# Side-chain choices for a minibinder against a DUF7666 protein

The target is a DUF7666 domain-containing protein from Actinomycetes, and the sequence used here may be just one domain of it.

Target sequence: MAVHLHSARVTLTGGVVIDVTGLDLTDPQTWVDYTGAEVIDDRVVLYKAVDDELRAGHSYRLTAYPVGEDVTAPDWRDDHGCGYGLHASPHPHQALAHYGDAKRMLRVTVPLADLRPIPGGTAKAKAATVHVLDEVSLDGEPLSGVR

The binder is a 75-residue minibinder.

Starting design: QSLTIKLTVKDKETGDVIDIELVISKPRQKIEHKTEGLKATVNAVMMKSGFVYANIEVENKKGEIDVIEVFENLN

The site has two main parts. The target's N-terminal stretch, Met1 to Gly14, forms two strands joined by a loop that carries Ser7 and Arg9. Nearby is a helical patch running from Pro92 to His98, flanked by loops holding Gly100, Gly120 to Ala123, and Asp139. The starting binder pairs its first and sixth strands with the N-terminal stretch through backbone hydrogen bonds, and lays its fourth and fifth strands against the helix.

All structures and outcomes here come from computational prediction, and none has been measured. Substitutions are always in the binder, and each is made on the best design so far, called the working design.

## 1. Asn55Tyr

One would expect the Asn55Tyr variant to bind the target about as tightly as the starting design. Asn55, on the binder's fifth strand, only grazes target Ala123. The longer tyrosine rests against target His98 and Ala123 and forms a hydrogen bond with the backbone of Gly120. These new contacts bring no clear predicted benefit, and the starting sequence remains the working design.

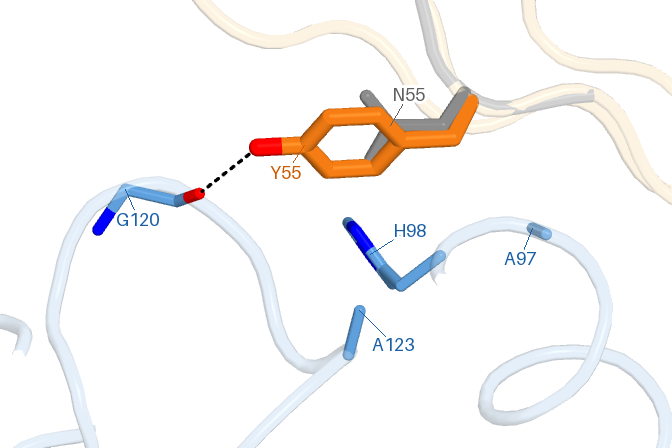
Asn55Tyr, with the old side chain in gray, the new one in orange, and target Ala97, His98, Gly120 and Ala123 in blue. Throughout, dashed lines are the polar contacts of just the one model drawn; the text counts only contacts that most of the models share.

## 2. Asp11Tyr/Tyr53Lys

Let's talk about Asp11Tyr/Tyr53Lys. The pair is predicted to hurt binding. On the binder's first strand, Tyr11 makes closer contact with target Arg9 and Val10 than the aspartate does. On the fifth, Tyr53 lies across target His93, Gln94 and Ala97, whereas its lysine replacement only brushes the area. Binder Glu69 gains a hydrogen bond to target Tyr34, but binder Lys12, Arg28 and Asn43 each lose a contact.

A thin, charged chain is plausibly a poor substitute for a ring that covers the helix, although the two changes cannot be separated here. Neither is kept.

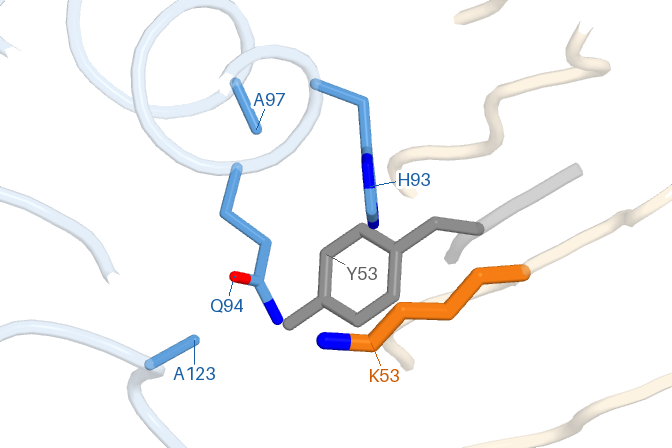
Tyr53Lys beside target His93, Gln94, Ala97 and Ala123.

## 3. Lys10Glu/Lys48Pro

In the prediction, Lys10Glu/Lys48Pro appears to be neutral. Binder position 10 pairs with target Thr11 through its backbone, which glutamate does just as lysine does. In a binder loop, Pro48 stays against target Asp139 but loses the backbone hydrogen bond to it, as one might expect of a residue with no amide hydrogen. That bond seems dispensable in this pairing. The working design is unchanged.

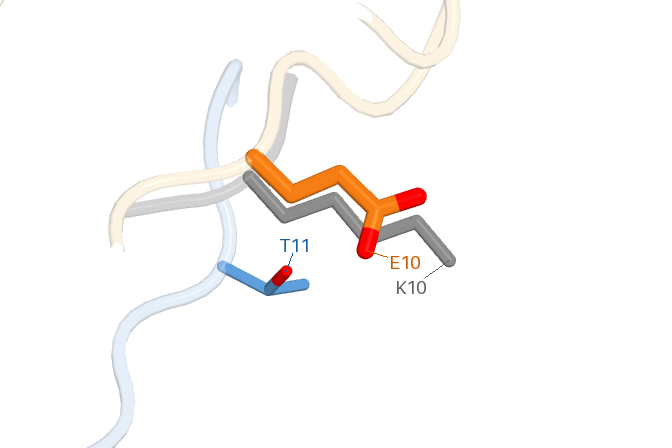
Lys10Glu next to target Thr11.

## 4. Lys12Leu

Modelled binding remains comparable after Lys12Leu. The binder's Lys12 sits in the loop after the first strand, touching target Ala8 through Thr11 and hydrogen bonding to the backbones of Ala8 and Arg9. Leucine gives up Ala8 but preserves the rest, which suggests that a positive charge is not essential here. The working design keeps its lysine.

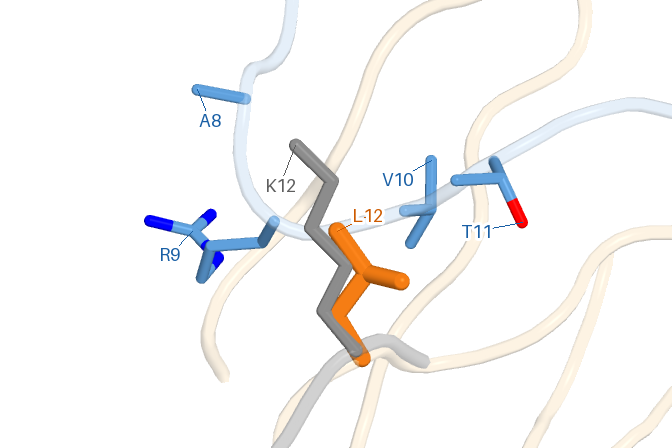
Lys12Leu alongside target Ala8, Arg9, Val10 and Thr11.

## 5. Asp66Ser

Following Asp66Ser, the target is expected to be bound better than by the working design. Asp66, on the binder's sixth strand, hydrogen bonds to target Ser7, forms a salt bridge with Arg9, and presses against both residues and Val10. Serine retains just the Ser7 hydrogen bond and the Val10 contact.

Why would giving up a salt bridge help? One possibility is that a small hydroxyl fits beside this loop more easily than a carboxylate, which is costly to strip of water. Ser66 joins the working design.

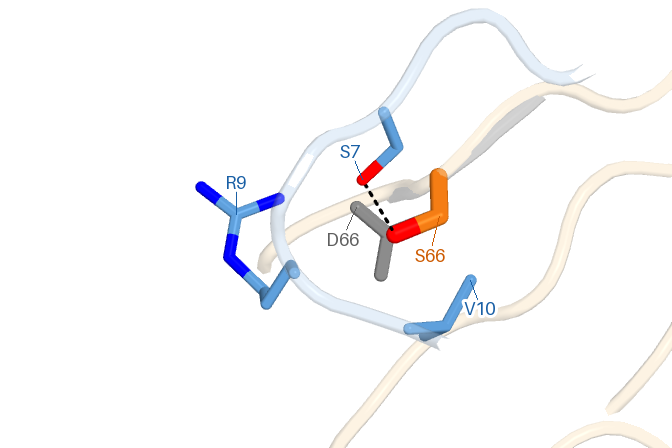
Asp66Ser with target Ser7, Arg9 and Val10.

## 6. Gly37Lys

In the Gly37Lys variant, predicted binding is about as strong as in the working design. Position 37 lies in a binder loop, and neither residue makes a lasting contact with the target. The loop appears to tolerate a long, charged side chain, but the substitution is not adopted.

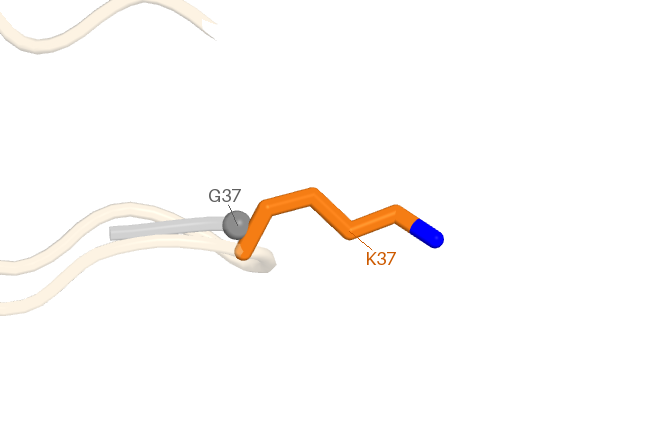
Gly37Lys, with no target residue close enough to be drawn.

## 7. Lys12Arg/Glu72Gln

One would expect Lys12Arg/Glu72Gln to bind more weakly than the working design. Binder Arg12 keeps both hydrogen bonds to the target's loop backbone, though it no longer nestles against Ala8. On the sixth strand, Gln72 touches target Met1 as the glutamate does and adds a hydrogen bond to its backbone.

These small shifts do not explain the decline, especially since Lys12Leu also loses Ala8 without a predicted penalty. Both substitutions are dropped.

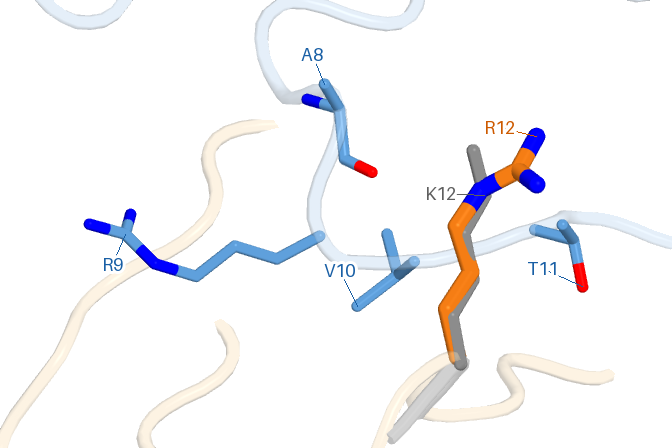
Lys12Arg near target Ala8, Arg9, Val10 and Thr11.

## 8. Asp11Ser/Asn60Tyr

Next is Asp11Ser/Asn60Tyr, which is predicted to hurt binding severely. In the working design, binder Asp11 on the first strand and Asn60 on the fifth both sit at the fringe of target Arg9, with Asp11 also near Val10. The variant yields no reliable bound arrangement, so its contacts cannot be read. Either change might disturb the binder's own structure, but the cause is unresolved and the pair is discarded.

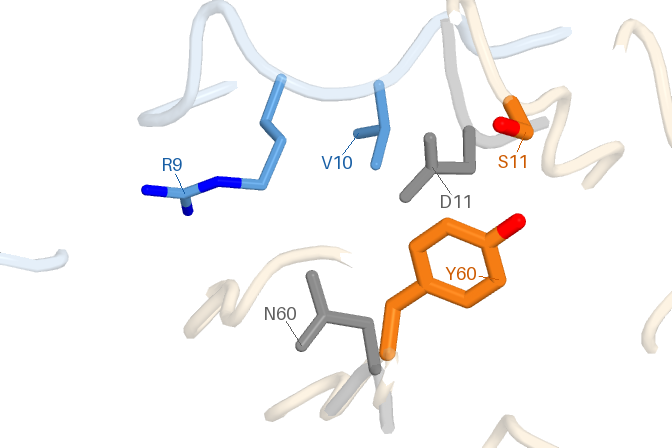
Asp11Ser/Asn60Tyr laid onto the earlier design's pose, with target Arg9 and Val10.

## 9. Lys6Pro

According to the model, Lys6Pro appears to leave binding unchanged. Lys6, on the binder's first strand, skims target Met1, Thr13 and Gly14, and proline stays faintly in touch with the last two. Proline often disrupts strands, so this tolerance is notable, but it offers no reason to change the working design.

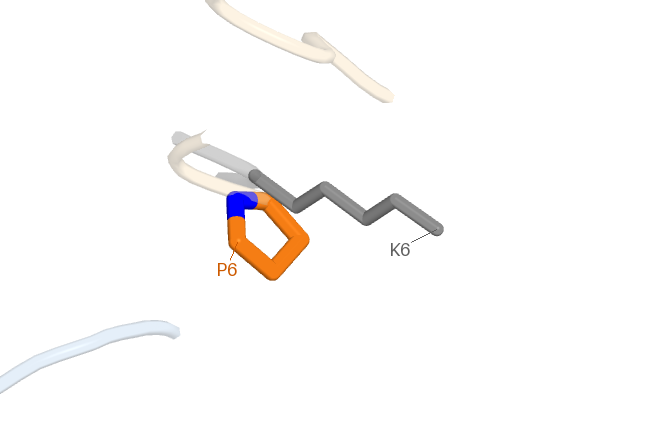
Lys6Pro, with no target residue near enough to appear.

## 10. Lys6Ala

Computed binding after Lys6Ala stays comparable to that of the working design. Like proline, alanine loses the glancing contact with target Met1 and remains near Thr13 and Gly14. With three very different residues faring alike, this binder side chain probably contributes little. Lys6 stays.

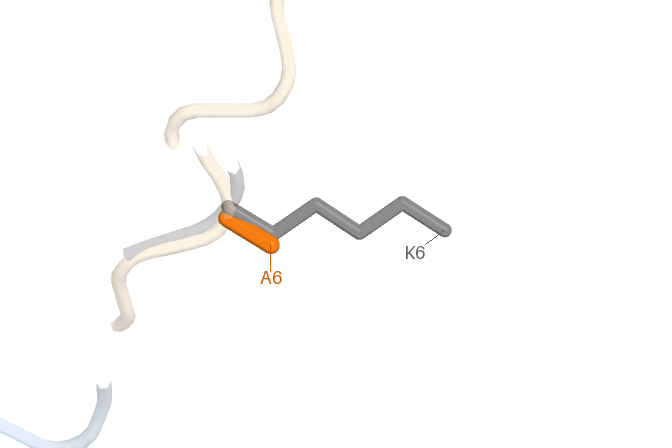
Lys6Ala, shown without target residues because none is close enough.

## 11. Ser66Leu

Following Ser66Leu, the target is predicted to be bound worse than by the working design. Leucine leans on target Ser7 and Val10 but has no hydroxyl to hydrogen bond with Ser7. The surroundings shift too: binder Asp11 and Glu13 form salt bridges with target Arg9, while binder Glu64 loses contact with Arg9 and Lys12 with Ala8.

Serine has now outperformed both a charged residue and a bulkier hydrophobic one, suggesting that this spot suits a small, neutral hydrogen-bonding group. Ser66 is retained.

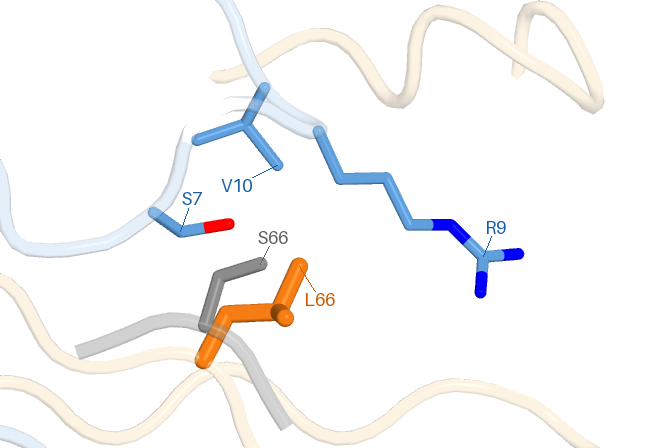
Ser66Leu against target Ser7, Arg9 and Val10.

## 12. Ile68Trp

In the Ile68Trp variant, predicted binding is far weaker than in the working design. Ile68, on the binder's sixth strand, meets target Leu12. Tryptophan reaches Val3, Leu5 and Val10 as well, but three neighboring contacts disappear: binder Leu7 with target Val3, binder Lys12 with target Ala8, and binder Val67 with target His6.

The hydrophobic chemistry matches, so size is the likely problem. The large ring may wedge apart strands that sit snugly around isoleucine. The working design keeps Ile68.

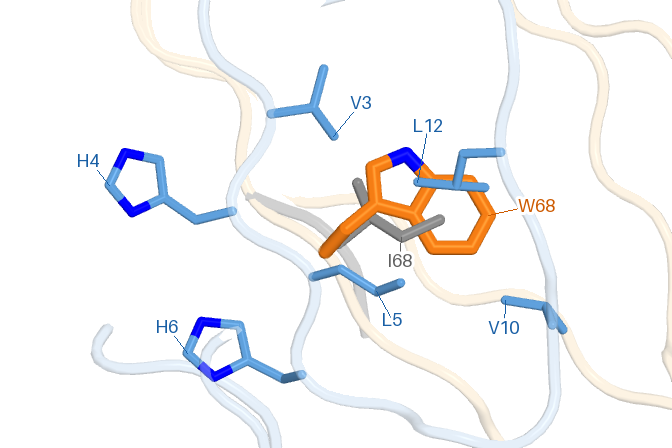
Ile68Trp among target Val3, His4, Leu5, His6, Val10 and Leu12.

## 13. Arg28Glu

One would expect Arg28Glu to bind about as tightly as the working design. From the binder's third strand, Arg28 contacts target Leu96 and Gly100 and hydrogen bonds to the Gly100 backbone. Glutamate only skirts this region, while binder Asn55 settles against target His98. Tolerance of a charge reversal suggests that the arginine's contacts are peripheral. The substitution is not carried forward.

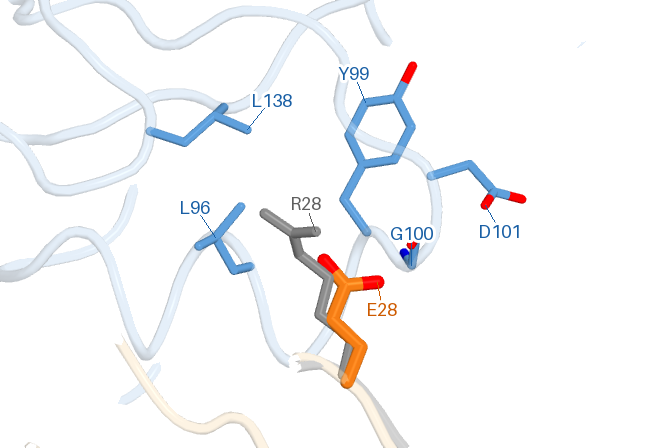
Arg28Glu near target Leu96, Tyr99, Gly100, Asp101 and Leu138.

## 14. Lys39Leu

Let's turn to Lys39Leu. It is predicted to help binding. Position 39 is on the binder's fourth strand, and neither lysine nor leucine has a persistent contact with the target, so the interface offers no direct explanation. Leucine might steady the binder's own sheet, though that is conjecture. Leu39 joins Ser66 in the working design.

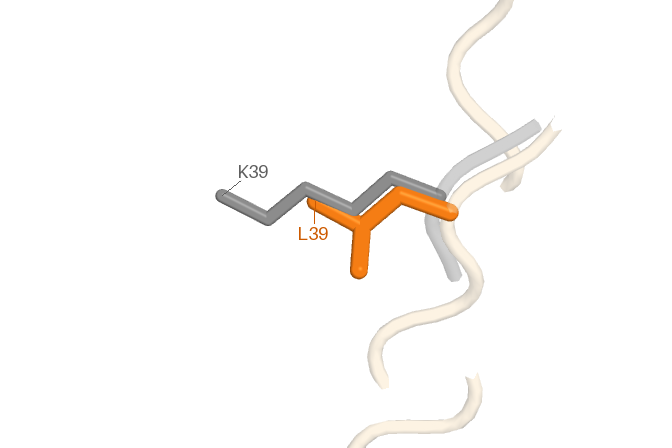
Lys39Leu, with no target residue close enough to be shown.

## 15. Leu22Ala/Asn55Tyr

In the prediction, Leu22Ala/Asn55Tyr appears to boost binding. Position 22, on the binder's second strand, has no stable target contact before or after. Asn55 only grazes target His98 in the working design, whereas Tyr55 lies against His98 and Thr122. Binder Val67 picks up contact with target Gly121 as Glu69 loses it. Binder Met47 also leaves target Leu96, and binder Arg28 loses its hydrogen bond to target Gly100.

A ring bridging the helix and the adjacent loop is an appealing explanation, but Asn55Tyr alone was neutral on the starting sequence. The gain could come from Ala22, from the changed background, or from the combination. Both substitutions enter the working design.

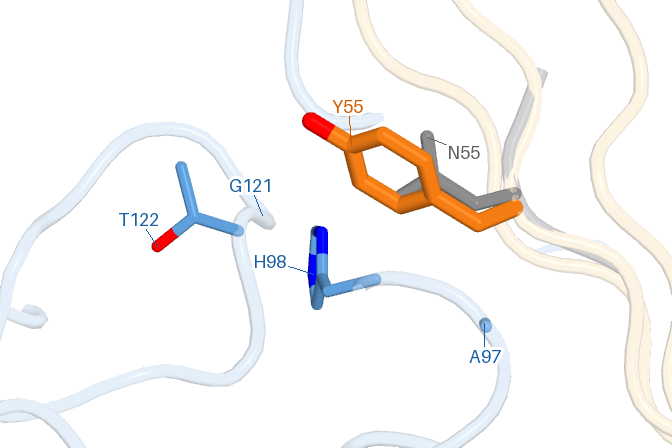
Asn55Tyr with target Ala97, His98, Gly121 and Thr122.

## 16. Asp11Asn/Glu64Gln

Predicted binding remains comparable after Asp11Asn/Glu64Gln, which replaces two binder acids with their neutral amides. Asn11 stays at the edge of target Arg9 and Val10, and Gln64, on the sixth strand, rests on Arg9 as glutamate does. Binder Arg28 regains its hydrogen bond to target Gly100. As with Asp66Ser, the result suggests that Arg9 does not demand a negative partner at each nearby position. The working design stays as it is.

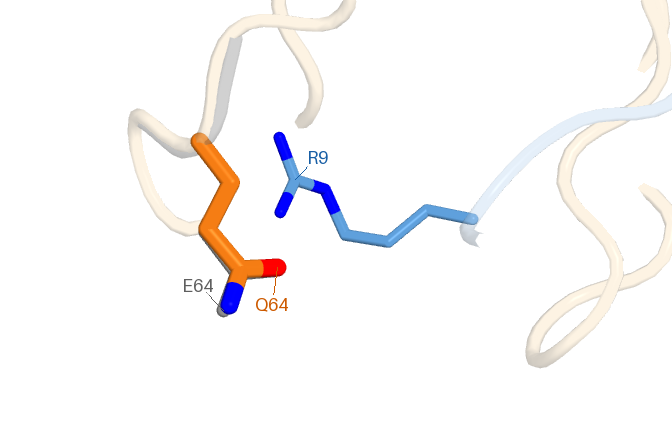
Glu64Gln beside target Arg9.

## 17. Tyr53Arg/Val70Met

Following Tyr53Arg/Val70Met, the target is expected to be bound far worse than by the working design. Binder Arg53 keeps contact with target His93 and hydrogen bonds to the Gly121 backbone, but abandons Gln94 and Ala97. On the sixth strand, Met70 touches target Met1 and Val3, just as valine does. Meanwhile, binder Val45 loses target Leu96, and binder Lys48 comes away from target Asp139.

Both designs that exchange Tyr53 for a long, positive residue fare poorly, which points to the ring's value on the helix. Each carries a second change, however, and the longer Met70 could share the blame here. Neither substitution is kept.

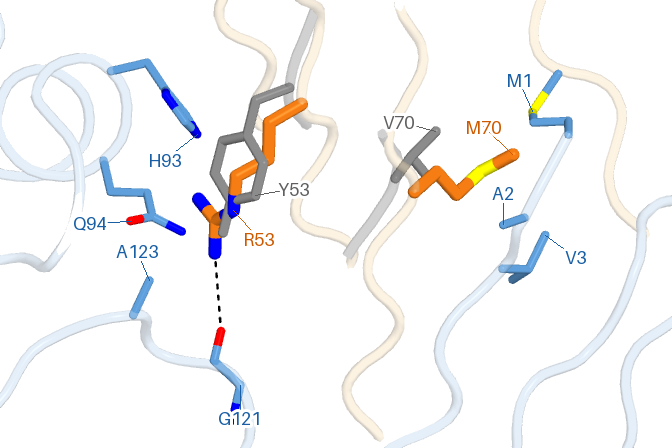
Tyr53Arg/Val70Met with target Met1, Ala2, Val3, His93, Gln94, Gly121 and Ala123.

## 18. Lys10Arg

In the Lys10Arg variant, computed binding is about as strong as in the working design. Arginine preserves the backbone pairing with target Thr11, and binder Arg28 again finds the backbone of target Gly100. Lysine, glutamate and arginine all make the same pairing, so position 10 seems to act through its main chain. Lys10 remains.

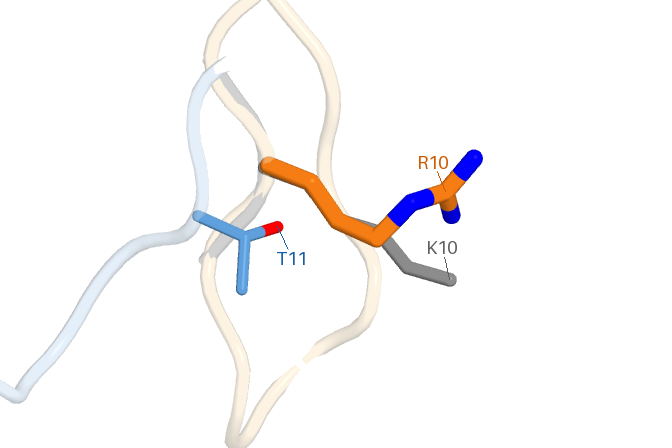
Lys10Arg next to target Thr11.

## What this target wants from a binder

The best design overall is design 15, which carries Leu22Ala/Lys39Leu/Asn55Tyr/Asp66Ser. Its interface is modelled with confidence, and its predicted binding is far better than that of the starting design.

Final design: QSLTIKLTVKDKETGDVIDIEAVISKPRQKIEHKTEGLLATVNAVMMKSGFVYAYIEVENKKGEISVIEVFENLN

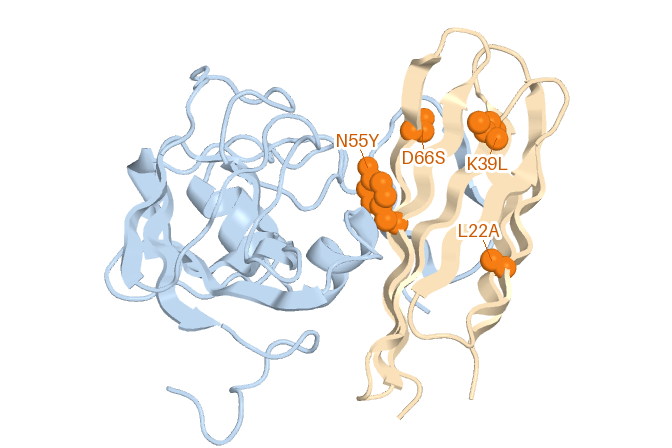
The whole final complex, with the target in pale blue, the binder in pale orange, and side chains that differ from the start as orange spheres.

The predictions favor a binder that pairs backbone to backbone with the target's N-terminal stretch. Binder positions 8, 10 and 12 meet target Thr13, Thr11 and Arg9, while 67, 69 and 71 meet His6, His4 and Ala2. Binder Glu69 adds hydrogen bonds to target His6 and Gln94. Aliphatic binder residues at 5, 7, 9, 68 and 70 cover target Met1, Val3, Val10 and Leu12, though only position 68 was tested alone.

On the helix, the favored design presents Val45, Met47, Phe51 and Tyr53 around target His93, with Tyr55 against His98. The case for both tyrosines rests on paired substitutions. Beside target Ser7, the evidence is more direct and favors a small, neutral, polar residue at binder position 66. Leu39 also helps in the model without a direct contact, while positions 6, 10, 28 and 37 tolerate the changes tried.

The predictions argue against tryptophan at 68, aspartate or leucine at 66 and, more tentatively, long positive side chains at 53. They also disfavor the pairs Asp11Ser/Asn60Tyr and Lys12Arg/Glu72Gln, for reasons that remain unclear. Against this target, they favor side chains that fit the existing strand pairing over those that simply add contacts or salt bridges.